# A minibinder against the strand edge and helices of a monooxygenase

This site on the antibiotic biosynthesis monooxygenase from Chitinophaga posed a problem of mixed chemistry. A β-strand edge, with backbone groups available for hydrogen bonding, lay beside helices bearing aromatic and aliphatic side chains, and charged residues bordered both. A binder had to accommodate all of these within a small area.

Target sequence: MNVEKFVIAKLYIRPEATTEFRSALDTLAALTRKEPGCIAYTWYPEPGEAGAFTLIEHYRDQAGLKYHFAQPYLVDFVKKMEGWKTKDLKVYFLSASPDALQEDK

Starting minibinder, 73 residues: DYVLALMLIDEDDNFKVLRAKKGIVLIRVRTPPGSNYWLYRVTLENGRPVFNLLGLFVNDEEEALKEFERRSQ

In silico complex, binder last:
């Protein structure tokens, strides 16, 4: 059985950069959704917190997640974030099976 | 403690925890013919490990290791 992987990213953007950021994030999302291992890639602005965005990523398995991290368009986006961010990106790595680390399946 | 966070990383040669010390984690991602290096500070938020991205080093292991040492003293 494949263990599905989720990534949650919290991004914090200067208000004057949000138009450029949203355009770049839309481009990243479109490219990511074409990856064979990507099930879903969705983002939204956080209610009640200006400049805060949540990105939810869903991959078929660890290989899909690793493929995404190897893509040049992800590296390009992360580098652009250096000019837009107000705080470091926060990343949560999650598995569909909470007990996957116990090795007793 | 970042030990629990490291257990969430399902590593192999293409996605490897290269270093971990004092809450600082350096991950090597192979991008043939090179590699990229993701440097994080791991914190706990509501009992969940959070990887705070400190830097991304493209094909530059030496600089990534130098920054890892600086951040992890």
């Amino acid at each position: 059985m494949n263990v599905e992987k989720f990534v949650i990213a919290k991004l914090y953007i200067r208000p004057e950069a949000t138009t450029e950021f949203r355009s770049a994030l839309d481009t990243l999302a479109a490219l990511t959704r074409k990856e064979p291992g990507c099930i879903a890639y969705t983002w939204y602005p956080e209610p009640g917190e200006a400049g805060a965005f949540t990105l939810i990523e869903h991959y078929r398995d660890q290989a899909g997640l690793k493929y995404h991290f190897a893509q040049p368009y992800l590296v390009d986006f992360v580098k652009k974030m250096e000019g837009w961010k107000t705080k470091d990106l926060k990343v949560y790595f999650l598995s569909a099976s909470p007990d996957a680390l116990q090795e007793d399946k | 403690d970042y030990v629990l966070a490291l257990m969430l990383i399902d590593e192999d040669d293409n996605f490897k925890v290269l270093r971990a010390k004092k809450g600082i984690v350096l991950i090597r991602v192979r991008t043939p013919p090179g590699s990229n290096y993701w440097l994080y500070r791991v914190t706990l938020e509501n009992g969940r490990p959070v990887f705070n991205l400190l830097g991304l080093f493209v094909n530059d292991e030496e600089e990534a290791l130098k920054e890892f040492e600086r951040r992890s003293q």

All structures and effects on binding described here were computed rather than measured.

In the starting model, the binder's fourth strand paired with the target's edge, with backbone hydrogen bonds from F51 to target V91 and from L53 to target L89. Binder F15, V29, T31, W38 and L56 covered the helical face, while D12 and E45 formed salt bridges to target K66 and K90. Substitutions always refer to the binder, and each design was made from, and compared with, the best one so far, the working design.

## The paired strand and the helical face

The first design combined F15Y, W38E, E45K and F51W, and the calculation strongly disfavored it. No reliable binding arrangement emerged, leaving only the old contacts to interpret. W38E put a carboxylate where an indole had covered target F69, L74 and V78, and E45K reversed the charge facing target K90. Either could have been costly, as could the larger rings at 15 and 51.

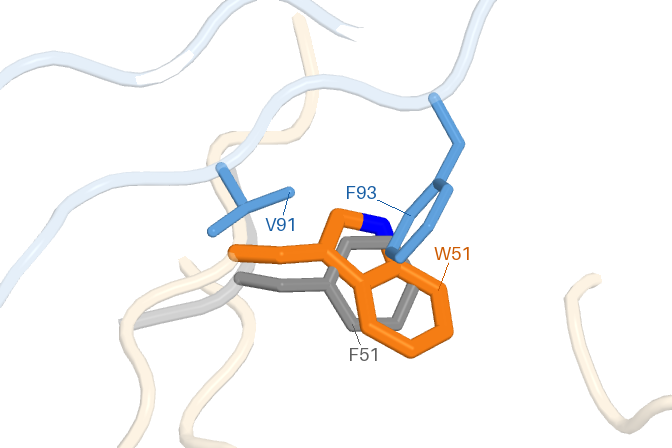
F51W is shown near target V91 and F93, with the variant laid onto the earlier pose, the old side chain gray, the new one orange and target residues blue. Dashes in these pictures mark polar contacts in a single prediction; the text follows the consensus of the predictions, so the two can differ.

P49A, V50I, L53V and L56N, all on the fourth strand, gave a large predicted loss. The binder could no longer be placed with confidence. Its L56 had rested against target V75 and V78, poor partners for a polar amide, and valine at 53 had less reach toward target L89, though neither effect was isolated.

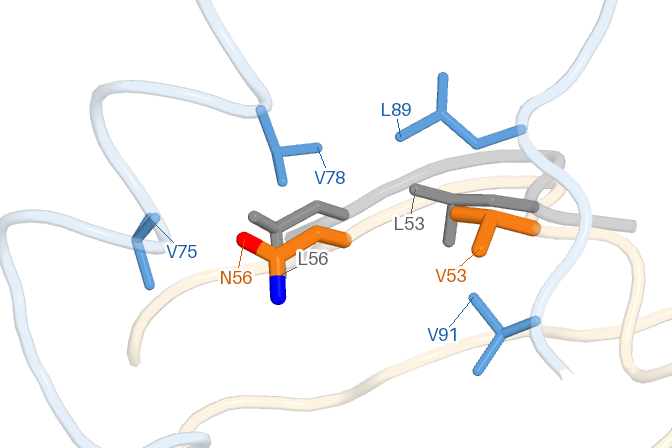
L53V and L56N are shown with target V75, V78, L89 and V91.

With L54E alone, the modelled interface deteriorated. The leucine had only grazed target D88, but glutamate brought a negative charge close to that aspartate. Repulsion was the likely cause, a reminder that even a marginal position feels its neighbor's charge.

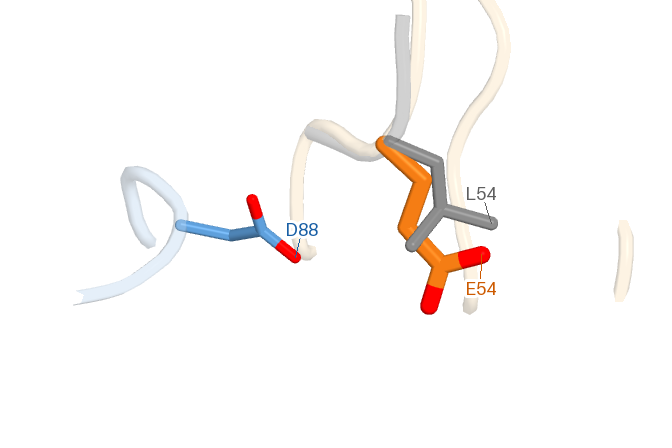
L54E is shown beside target D88.

Together, I9N, R30P, N36E and E45K were predicted to diminish binding sharply, and the complex had no dependable pose. Binder I9 had contacted target F93, and E45 had both paired with target K90 and hydrogen-bonded to Y92. Binder R30 and N36 had scarcely reached the target, but a proline within the second strand might have disturbed the fold itself.

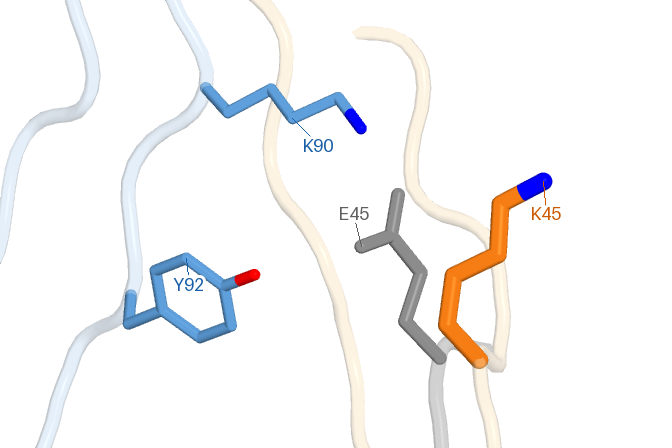
E45K is shown with target K90 and Y92, the variant laid onto the earlier pose.

The design carrying I9D, D10N, T31I and W38K was expected to be a much weaker binder. Its placement was uncertain. Charges had replaced the side chains that met target F93 and the F69, L74 and V78 patch, and burying an unpaired charge is expensive. The changes facing target Q62 and A70 may also have contributed.

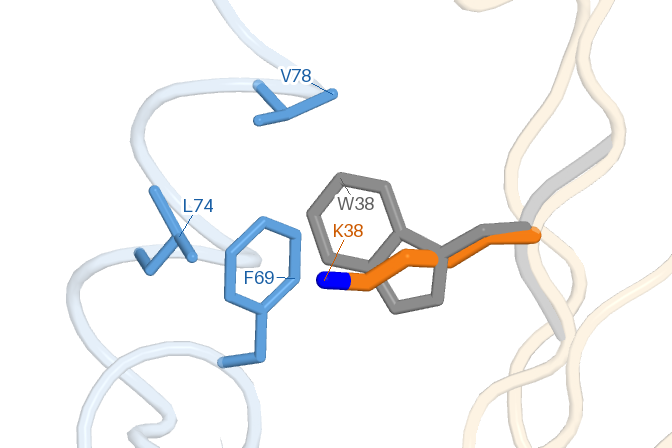
W38K is shown with target F69, L74 and V78, the variant laid onto the earlier pose.

F15V, P49D, V50A and F51W produced a predicted loss. Valine at 15 still reached target K66 but no longer L65 or F69, and binder I9 and D10 lost their hold on target F93 and Q62. Positions 50 and 51 kept their partners, including the backbone bond to target V91, so thinner coverage of the helical face seemed the likelier explanation.

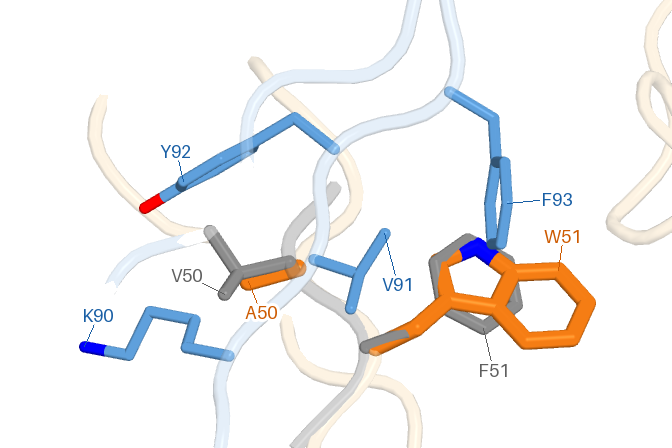
F51W and V50A are shown with target K90, V91, Y92 and F93.

The calculation heavily disfavored the combination of D10T, F15W, V29F and L53F.

Wait-free interpretation was impossible here because no trustworthy pose resulted. Binder F15 and V29 had both leaned on target F69, so enlarging them together may have crowded that surface.

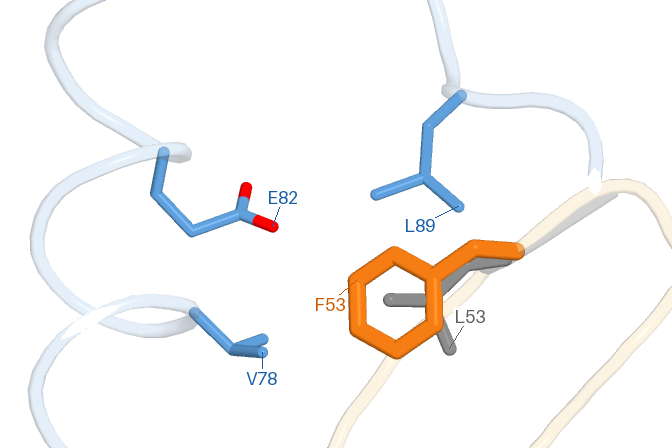
L53F is shown with target V78, E82 and L89.

I9R, D12E, F15Y and F51L brought a steep predicted loss, again without a well-defined complex. Arginine replaced a hydrophobic contact with target F93, and leucine removed the ring that had lain against target V91 and F93. The milder changes around target K66 could not be judged separately.

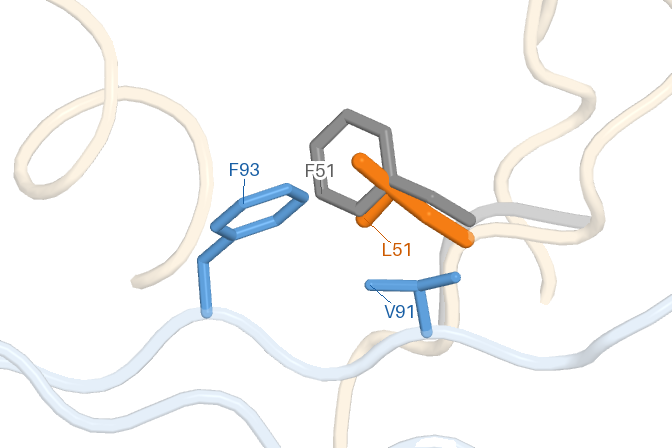
F51L is shown with target V91 and F93.

## The binder's first helix and the strand around position 53

L6Q left predicted binding essentially unchanged. Neither side chain made a lasting contact with the target, which fitted the result, and the starting sequence remained the working design.

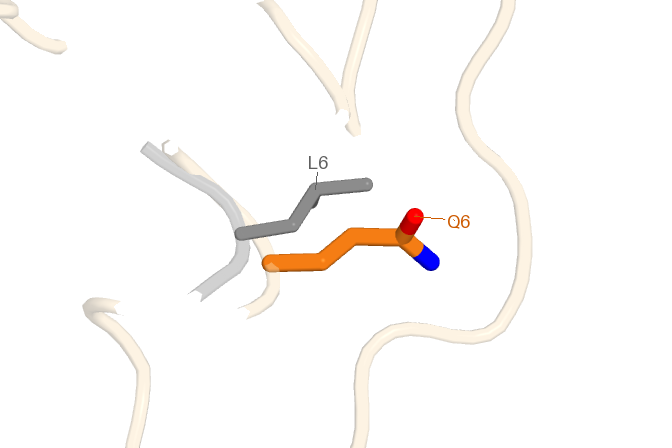
L6Q is shown with no target residue near enough to draw.

M7A, L8K, N52T and L53F together made no appreciable difference to the calculation and were not kept. Binder positions 7 and 8 gave up target L101, while the backbone at 8 hydrogen-bonded to target K5. Binder T52 met target D88, R48 reached target L94, and F53 added target V78 while preserving the strand pairing. Gains and losses may have cancelled.

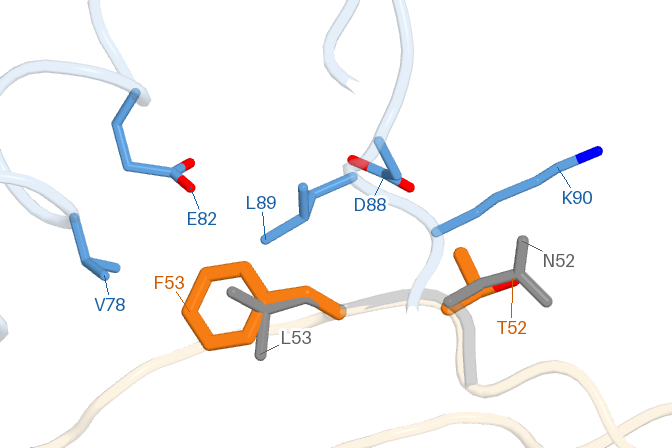
L53F and N52T are shown with target V78, E82, D88, L89 and K90.

After V29L, V50M, N52T and L53M, the modelled interface deteriorated. Positions 29 and 50 kept their partners, and the side chain at 53 traded target L89 for V78. Elsewhere, binder I9 left target F93, F15 left target F69, and E45 lost its salt bridge despite settling against target Y92. Conservative substitutions had apparently shifted the fit across the interface.

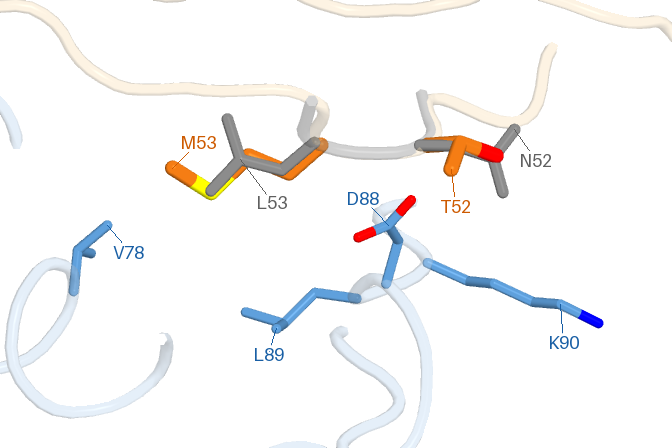
L53M and N52T are shown with target V78, D88, L89 and K90.

L53Y by itself was predicted to diminish binding greatly. The contacts did not explain this: tyrosine kept the backbone bond to target L89, lay against V78, E82 and L89, and hydrogen-bonded to E82. Phenylalanine had been tolerated in one combination, so the cost of accommodating the hydroxyl was a possibility, but no more than that.

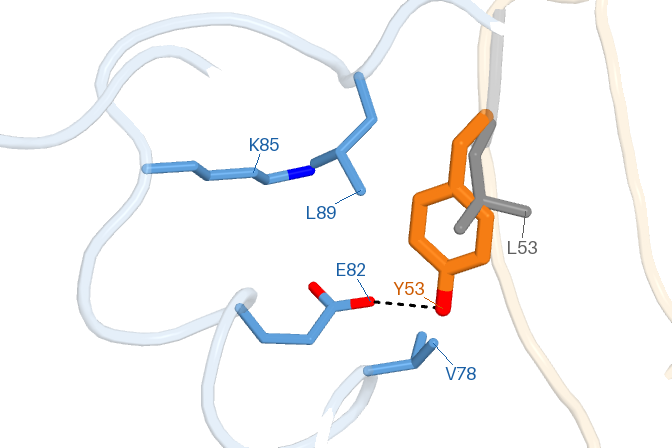
L53Y is shown with target V78, E82, K85 and L89.

## The amino-terminal segment and its neighbors

M7W was neutral in the calculation. Tryptophan found no steady partner to replace methionine's contact with target L101, and binder E45 lost its hydrogen bond to target Y92. Neither interaction therefore seemed essential.

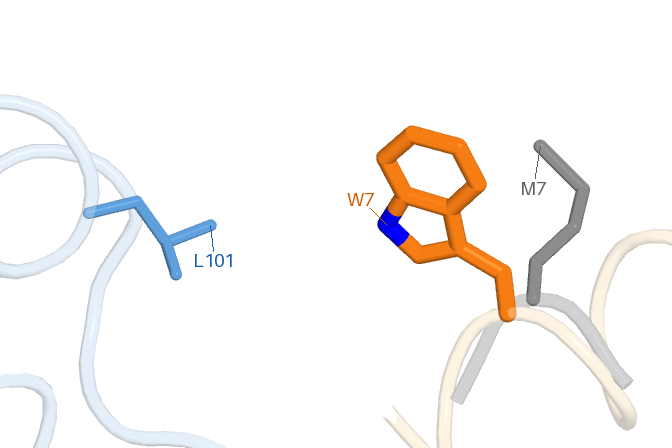
M7W is shown with target L101.

L8G was predicted to boost binding and became part of the working design. Position 8 exchanged its contact with target L101 for a backbone hydrogen bond to target K5. Binder M7 took over target F93, I9 moved to target K66, and D10 gained a hydrogen bond to target Q62. Lysine at 8 had also bonded to target K5 in a design with no net gain, so the benefit may have come from glycine's backbone freedom letting the loop resettle.

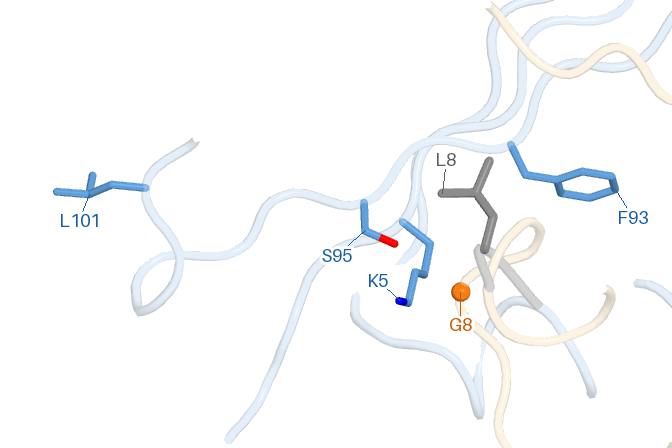
L8G is shown with target K5, F93, S95 and L101.

Adding Y2L to this working design had no clear predicted effect, and it was not retained. Neither tyrosine nor leucine engaged the target consistently.

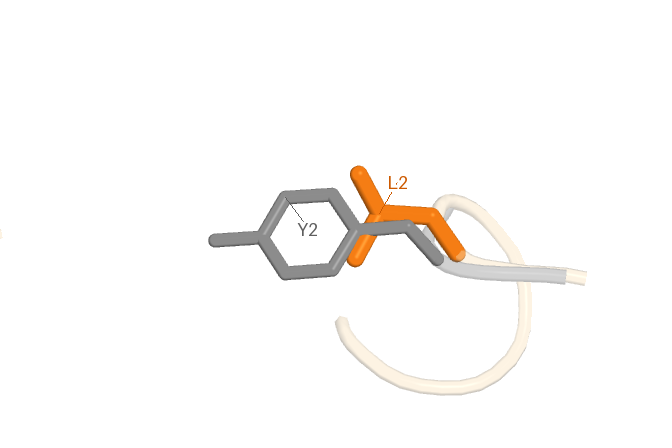
Y2L is shown with no target residue within drawing range.

The design with L6V, I9F, T31P and L53I was expected to be a far weaker binder. Its contacts gave little warning: F9 added target Q62, I53 added target V91, and positions 6 and 31 kept their neighbors, although binder R48 lost target Y92. Proline in a strand or a poorly fitting side chain might have introduced strain, but the cause remained unresolved.

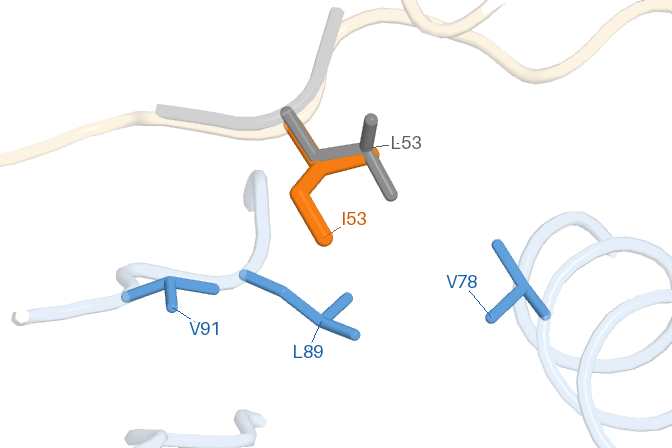
L53I is shown with target V78, L89 and V91.

With I9L, V25A, P33Q and Y40W, the modelled interface improved, and all were kept. Binder Y40 had only brushed target F69 and F93, whereas tryptophan sat against F69, V91 and F93, spanning helix and strand. Binder L9 added target Q62 to L65 and K66, and N52 gained a hydrogen bond to the backbone of target L89. Binder Q33 lightly met target A70 and P72, A25 stayed out of contact, and the side chains of V29 and L53 withdrew from target F69 and L89. Better filling by W40 and L9 was plausible, though no substitution was tested alone.

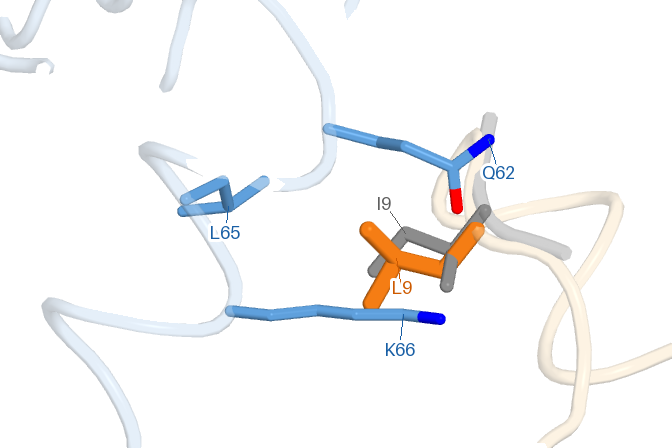
I9L is shown with target Q62, L65 and K66.

## The whole interface

That design was the best overall, carrying L8G, I9L, V25A, P33Q and Y40W, and was expected to be a much stronger binder than the start.

Final sequence: DYVLALMGLDEDDNFKVLRAKKGIALIRVRTPQGSNYWLWRVTLENGRPVFNLLGLFVNDEEEALKEFERRSQ

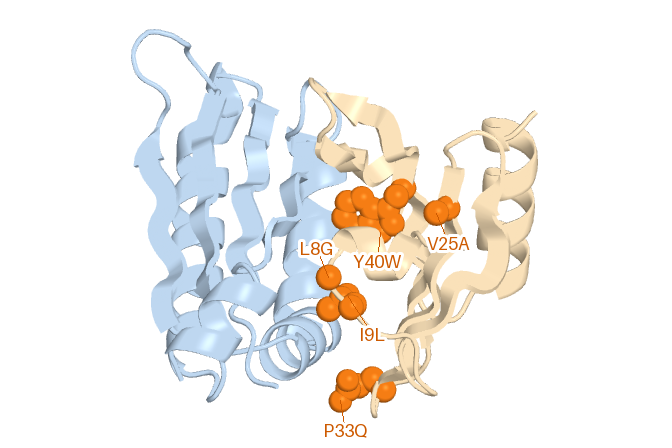
The final complex is shown with the target pale blue, the binder pale orange and side chains that differ from the start as orange spheres.

The predictions favored a binder that paired its backbone at 51 and 53 with target V91 and L89 and covered the adjoining surface with hydrophobic side chains. In the best model, aromatic F15, W38 and W40 surrounded target F69, F51 met target V91 and F93, and aliphatic L56 covered target V75 and V78. At the rim, acidic D12 and E45 complemented target K66 and K90. Glycine at 8 was the only gain isolated, and in the final loop it preceded L9 and D10, both facing target Q62.

The calculation argued most directly against a negative charge at 54 and tyrosine at 53, where no design replacing leucine did better. Charges at 38, polar or charged residues at 9, lysine at 45 and new prolines in the second strand also looked best avoided, although they appeared only alongside other substitutions.